Interviewer: The target is an HTH asnC-type domain-containing protein from Alphaproteobacteria.

Target sequence: MLKLDRIDFRILRALSVDGRMTKAALAEKVGLSPSPCWERLRRLEASGLIAGYRAEINLRKIPGAVTVFVTIELDSHAVARFQSFEHTVSKHSEIIGCWAIGGGYDYLVQVVASSIEAYQELMETVLDASDDIARYYSYIVTKTVRSPAAPLHLFSAHADD

Starting minibinder sequence: DERAARYFREYRRVAEELRRRRGSSSSSSSRRGNRVEIVLVSPDGERVTVTFNENKEVLRELRRRRAQ

The predicted pose of the binder on its target:
């Protein structure tokens, strides 16, 4: 079990804002000398808490890019049906998120495609491969009001010292 | 997005045209494909509901019109 203290959360918050920050700059920002800072960083990386580093791409600036959220209802709740659907989802890189949810739908799916036409062609392929889908709703994103970010400040109060 | 709205209007128009052509006459089609329900929600909140088989027909027709 990984125990996080206040300094660990300072490291996480700093990197969540600037993932290209140098290790020396990070140490200075969190109030540590380099060696203990780098040891903490390696531990956070090795544990998988820092899952990786990647540029955040603003899809709104890519011409033609469209995001669609899809709610999906399966026609059966047998375990094999969920596994089959999830397997189909794993084959398509356009599907950038898929969550099993409660409350009337089985899955919420997030799709990014090069055009609405390309999105529709993807869904035709998914439906052809999936005998399990009874209904789905396509909601085309018209405006991104806020992009995802981890609200790390909410969790630092539970950190061990 | 204006492109999304234009696509949705064209999609709806084609779906309605194809339904008129099928009218009171019908041909056999996949039972599963007629049971699957697809709902497209436009940027303006309007909905187009089609079966899986209908969706395939609409997409085929849209591809055909773009090739002309």
């Amino acid at each position: 079990m990984l125990k996080l203290d206040r300094i660990d959360f300072r490291i996480l918050r700093a990197l969540s804002v600037d993932g290209r920050m140098t290790k020396a700059a990070l140490a200075e920002k969190v109030g540590l000398s380099p060696s203990p800072c780098w040891e903490r960083l390696r531990r956070l990386e090795a544990s998988g808490l820092i899952a990786g580093y990647r540029a955040e791409i603003n899809l709104r600036k890519i011409p033609g890019a469209v995001t669609v959220f899809v709610t999906i209802e399966l026609d059966s709740h047998a375990v094999a049906r969920f596994q089959s659907f999830e397997h189909t989802v794993s084959k398509h890189s356009e599907i950038i998120g898929c969550w099993a949810i409660g409350g009337g739908y089985d899955y919420l799916v997030q799709v990014v495609a090069s055009s609405i036409e390309a999105y529709q062609e993807l869904m035709e392929t998914v439906l052809d491969a999936s005998d399990d889908i009874a209904r789905y709703y396509s909601y085309i994103v018209t405006k991104t009001v806020r992009s995802p970010a981890a609200p790390l400040h909410l969790f630092s109060a539970h950190a061990d010292d | 997005d204006e492109r999304a709205a234009r696509y949705f209007r064209e999609y709806r128009r084609v779906a309605e045209e194809l339904r008129r052509r099928r009218g009171s006459s019908s041909s056999s089609s996949s039972r599963r494909g007629n049971r699957v329900e697809i709902v497209l929600v436009s940027p303006d909140g309007e909905r187009v509901t089609v079966t899986f088989n209908e969706n395939k027909e609409v997409l085929r027709e849209l591809r055909r019109r773009r090739a002309q």

Designer: All structures and binding effects here are computed, not measured.

Interviewer: What happens with I38S and F52R in the binder?

Designer: Ile38, in the first strand, rests against target Leu127 and Tyr136, and Phe52, in the second helix, also meets Leu127. This candidate is predicted to bind much more tightly and becomes the best design so far. Ser38 hydrogen-bonds to target Tyr136. Arg52 keeps the Leu127 contact, forms salt bridges with target Glu124 and Asp128, and hydrogen-bonds to the Glu124 backbone. Arginine plausibly suits this mixed greasy and acidic patch, though either mutation could drive the gain.

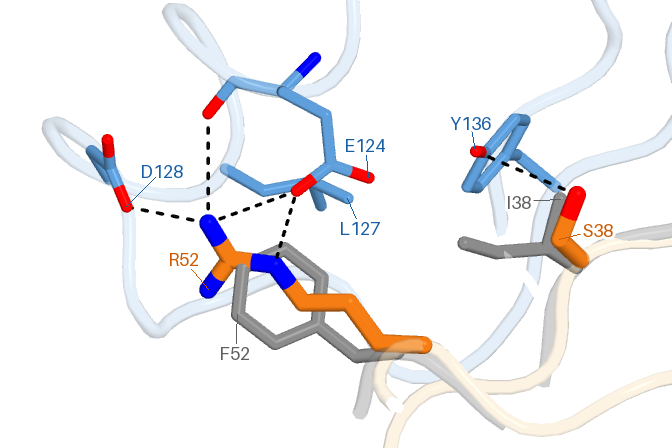
F52R and I38S beside target Glu124, Leu127, Asp128 and Tyr136, with old side chains gray, new ones orange and target residues blue. Dashes in these pictures mark polar contacts in a single prediction; the text goes by what most predictions agree on, which may be fewer bonds.

Interviewer: Building on that, what about Y7F and R63S?

Designer: Tyr7, in the first helix, contacts target Ile116 and hydrogen-bonds to Gln120, while Arg63 grazes target Glu121. Computed binding goes down. Phe7 still meets Ile116 but lacks the hydroxyl that bonds to Gln120, a possible cause. Ser63 makes no lasting contact.

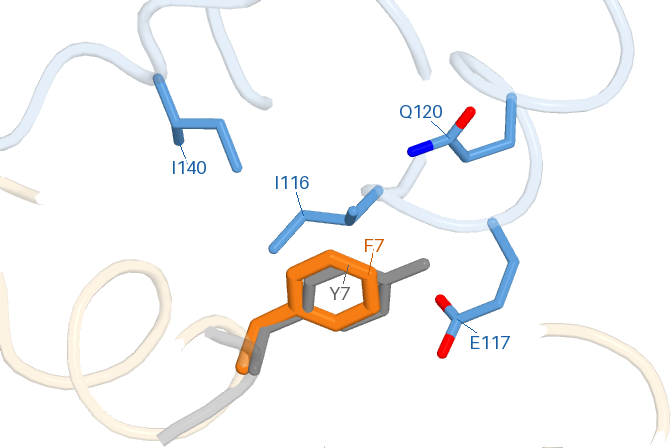
Y7F with target Ile116, Glu117, Gln120 and Ile140.

Interviewer: And A4P, R47E and K56R?

Designer: Ala4 touches target Ile140, Arg47 lies against target Tyr137, and Lys56 against target Glu124. Predicted affinity is higher, so these mutations join the best design so far. Pro4 reaches both Ile140 and Thr142 on the target, and nearby binder residues Asp1 and Arg3 gain contacts. Arg56 forms a salt bridge with Glu124, while Glu47 only brushes Tyr137. A snugger amino terminus and the charge pair may both help.

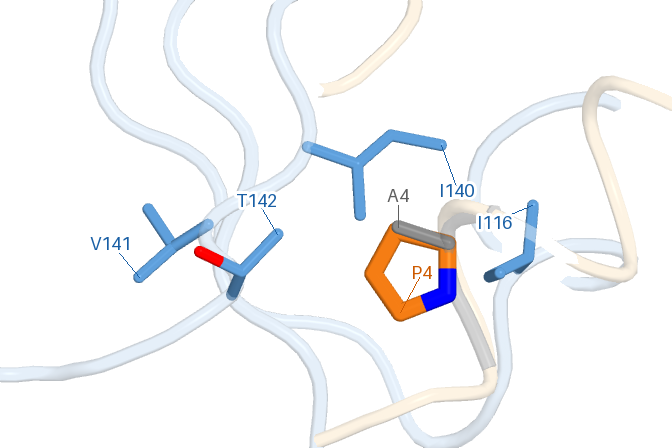
A4P with target Ile116, Ile140, Val141 and Thr142.

Interviewer: How do R35F and R52H fare?

Designer: Arg35, in a loop, skims target Ala134, and Arg52 bridges target Glu124 and Asp128. The candidate ranks worse. Phe35 remains peripheral. His52 touches Glu124 and Leu127 and hydrogen-bonds to Asp128, but both salt bridges disappear, probably because histidine is shorter and mostly neutral.

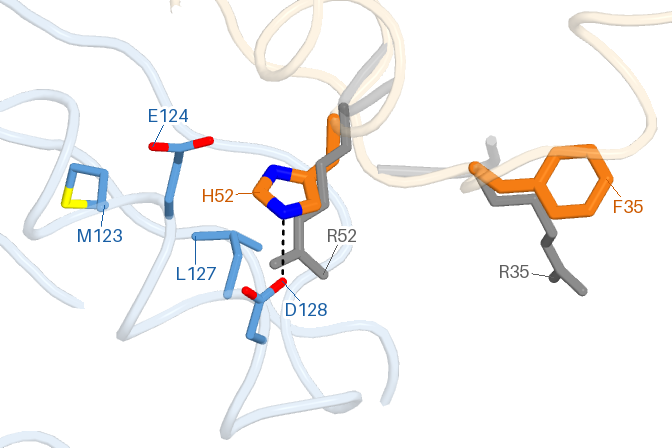
R52H and R35F, with target Met123, Glu124, Leu127 and Asp128.

Interviewer: What do D1N, V41A and R56E do?

Designer: Asp1 makes a backbone hydrogen bond with target Thr142, Val41 sits against target Tyr137 and Tyr139, and Arg56 pairs with target Glu124. The predicted effect is strongly negative. Asn1 loses that hydrogen bond, Ala41 no longer reaches Tyr137, and Glu56 puts a negative charge beside Glu124. Repulsion and thinner packing are both plausible causes.

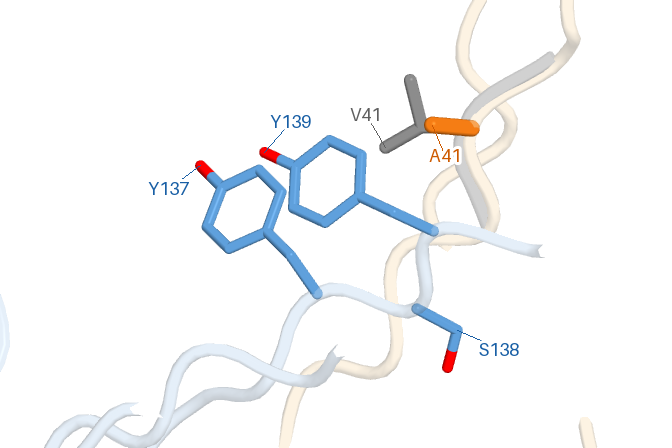
V41A with target Tyr137, Ser138 and Tyr139.

Interviewer: Suppose the binder carries S24R and R31E?

Designer: Neither loop residue has a stable contact with the target. Computed binding is about unchanged. The replacements also stay clear, which probably makes their charges unimportant.

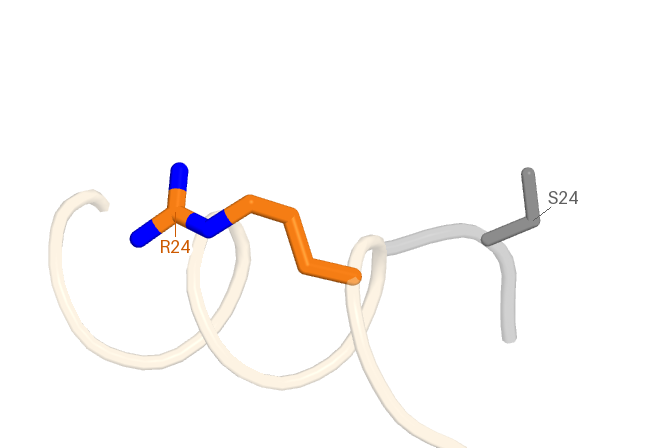
S24R, with the old binder overlaid on the new pose and no target residue near enough to draw.

Interviewer: What about Y7R with S38R?

Designer: Tyr7 engages target Ile116 and Gln120, and Ser38 bonds to target Tyr136. This candidate ranks far worse. Its placement on the target is too uncertain to assign contacts. Losing the ring at 7 or crowding position 38 could be responsible, but that is conjecture.

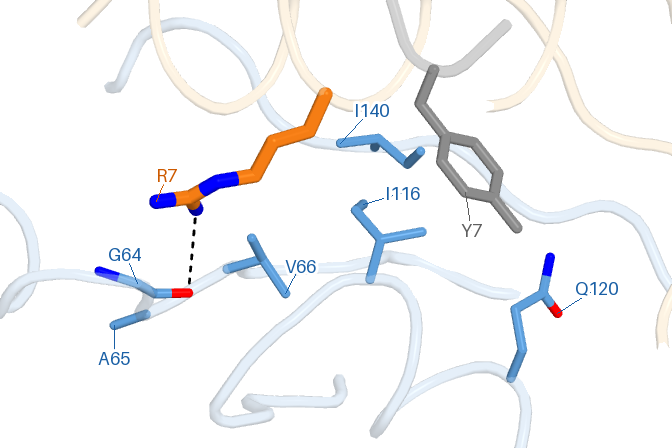
Y7R with target residues including Val66, Ile116, Gln120 and Ile140.

Interviewer: And R13S, V14A and E16R?

Designer: All three sit in the first helix without holding on to the target. Predicted affinity stays about level. The new side chains find no partners either, so this stretch seems to lie outside the interface.

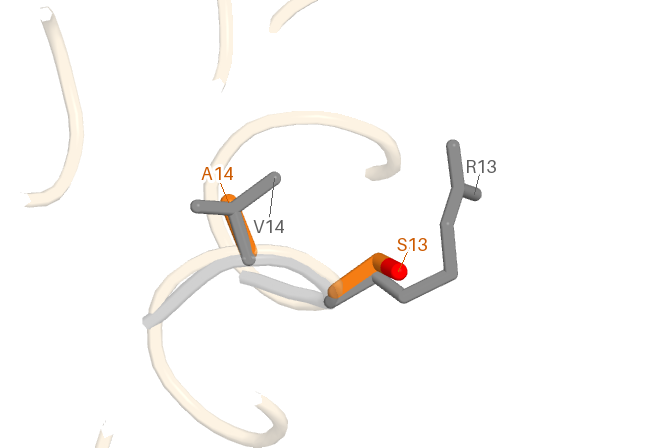
R13S and V14A, with no target residue close enough to show.

Interviewer: How about S29A with R31E?

Designer: Ser29 and Arg31 are loop residues with no persistent target contact. The candidate ranks about the same, and Ala29 and Glu31 remain unengaged.

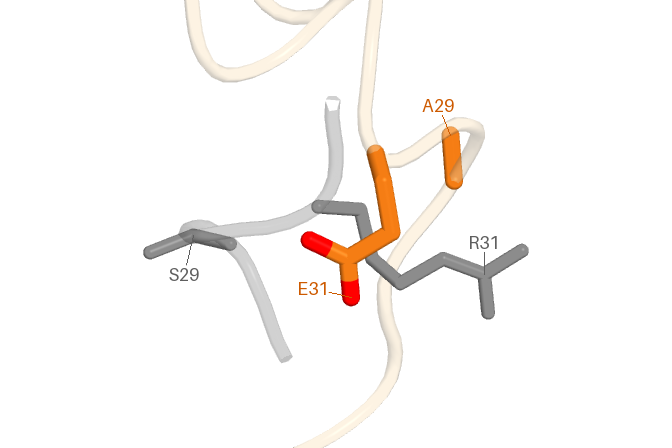
S29A and R31E, with the old binder superimposed on the new pose and no target residue within drawing range.

Interviewer: What comes of S25R, S29A and E57A?

Designer: The two loop serines and Glu57, in the second helix, have no regular partners on the target. The predicted effect is roughly neutral. Their replacements gain none, although binder Arg66 now lies closer against target Glu117.

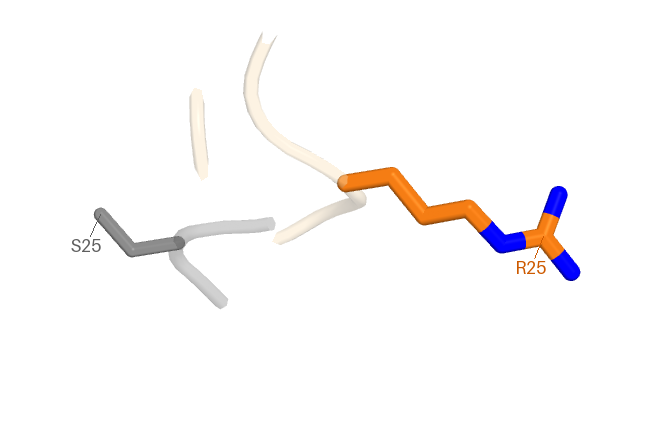
S25R, with the old binder laid over the new pose and no target residue nearby to draw.

Interviewer: And S28G, R31E and R66A?

Designer: Of these, only Arg66 engages the target, through a salt bridge with Glu117. Computed binding hardly moves. None of the new residues holds a contact, suggesting that this bridge near the helix end is dispensable.

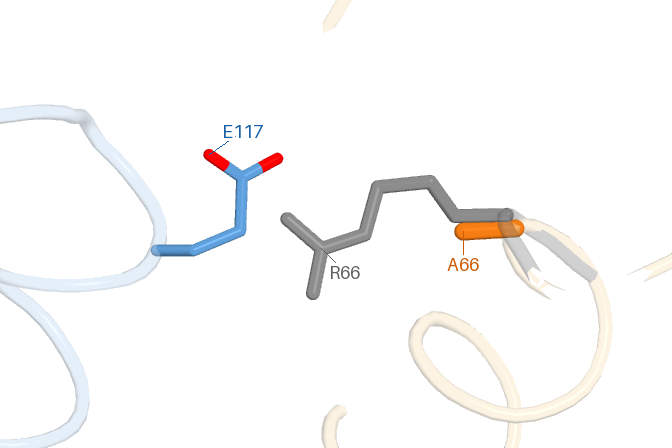
R66A with target Glu117.

Interviewer: What if R66A comes with V36I and E57L?

Designer: Val36 nestles against target Leu127 and Tyr136, Glu57 has no steady partner, and Arg66 pairs with target Glu117. Predicted affinity is again similar. Ile36 only grazes target Leu127, Ile133 and Ala134, while Leu57 and Ala66 stay clear. The extra bulk apparently adds no useful packing.

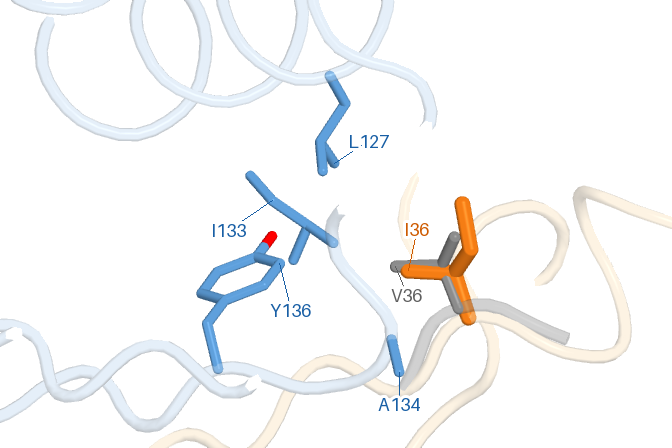
V36I with target Leu127, Ile133, Ala134 and Tyr136.

Interviewer: How do D1V, E37D and V39F turn out?

Designer: Asp1 bonds to target Thr142. Glu37 and Val39 pair their backbones with the target strand at Ala134, Tyr136 and Ser138, and Glu37 forms a salt bridge with target Arg135. The candidate is predicted to bind far more weakly. Val1 leaves Thr142, Asp37 loses its backbone bonds and salt bridge, and Phe39 keeps the bond to Ser138 but not Tyr136. The shorter acid and bulkier ring may unsettle the strand pairing, though no single mutation is isolated.

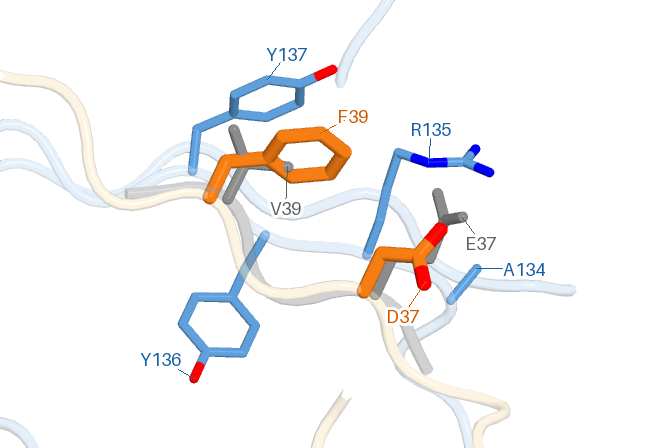
V39F and E37D with target Ala134, Arg135, Tyr136 and Tyr137.

Interviewer: What about E47I, R52H and R66N?

Designer: Glu47 brushes target Tyr137, Arg52 bridges target Glu124 and Asp128, and Arg66 pairs with target Glu117. Computed binding goes down. Ile47 loses contact, Asn66 merely skims Glu117, and His52 again forms neither salt bridge. Since earlier candidates tolerate losing Arg66, position 52 is the likelier cause.

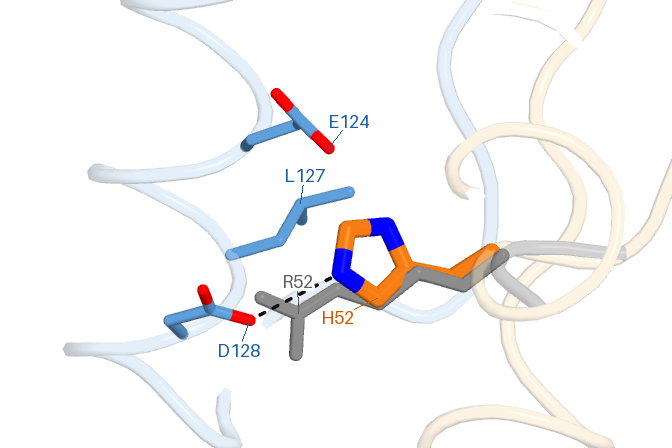
R52H with target Glu124, Leu127 and Asp128.

Interviewer: And R52L with R63M?

Designer: Arg52 contacts target Glu124, Leu127 and Asp128, while Arg63 lightly touches target Glu117 and Glu121. Predicted affinity is lower. Leu52 retains only Leu127, Met63 has no stable contact, and binder Arg56 loses its bridge to Glu124. Hydrophobic contact alone seems a poor substitute for arginine at 52.

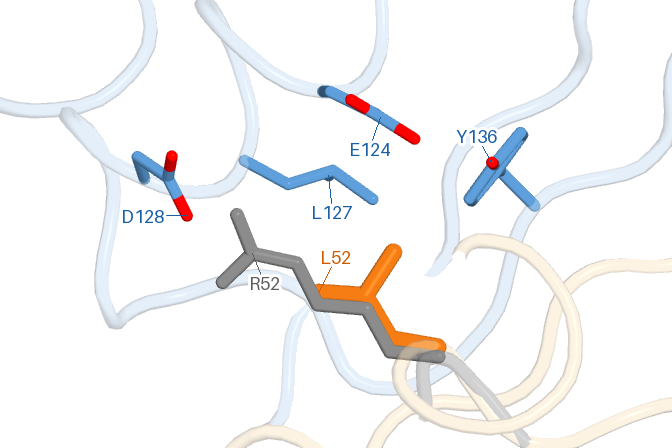
R52L with target Glu124, Leu127, Asp128 and Tyr136.

Interviewer: What happens with Y7W and E37R?

Designer: Tyr7 meets target Ile116 and bonds to Gln120, and Glu37 pairs with target Arg135. The predicted effect is negative. Trp7 contacts target Ile116 and Ile140 but loses the Gln120 bond. Arg37 preserves the backbone pairing, yet replaces the salt bridge with like charges side by side. Either loss could matter.

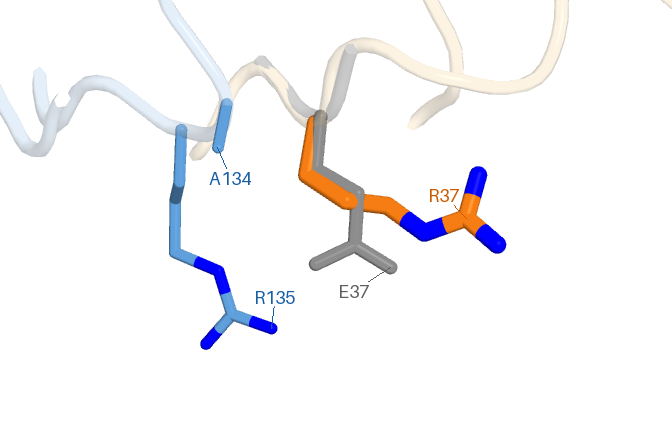
E37R with target Ala134 and Arg135.

Interviewer: Which design comes out best overall?

Designer: The one carrying A4P, I38S, R47E, F52R and K56R. It is predicted to bind much more tightly than the start, with a confidently modelled interface.

Its sequence: DERPARYFREYRRVAEELRRRRGSSSSSSSRRGNRVESVLVSPDGEEVTVTRNENREVLRELRRRRAQ

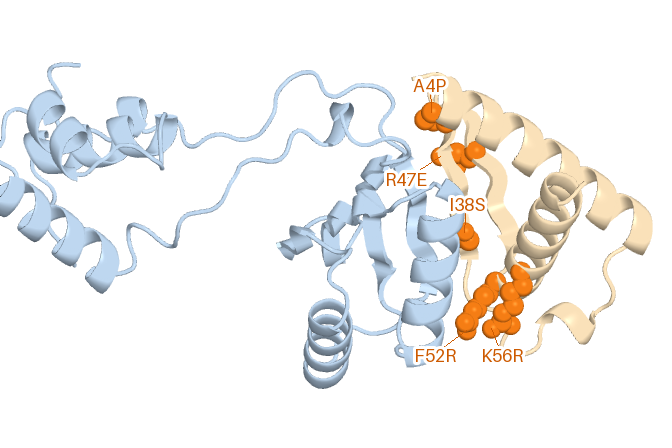
The whole final complex, with the target pale blue, the binder pale orange and side chains that differ from the start as orange spheres.

Interviewer: So what does this target want from a binder?

Designer: The predictions favor a strand paired with target residues Ala134 to Ser138, with glutamate at binder position 37 facing Arg135, a small polar serine at 38 against Tyr136, and valines at 39 and 41 along Tyr137 and Tyr139. They favor arginines at 52 and 56 for the target's acidic Glu124 and Asp128, tyrosine at 7 for Ile116 and Gln120, and Asp1 and Pro4 near Thr142. These preferences are inferred from combined mutations.

Binder positions 13, 14, 16, 57, 66 and the sampled loop positions from 24 to 31 look tolerant. The predictions argue against an acid at 56, a positive charge at 37, bulky residues at 38 or 39, a smaller one at 41, and giving up Tyr7 or Arg52.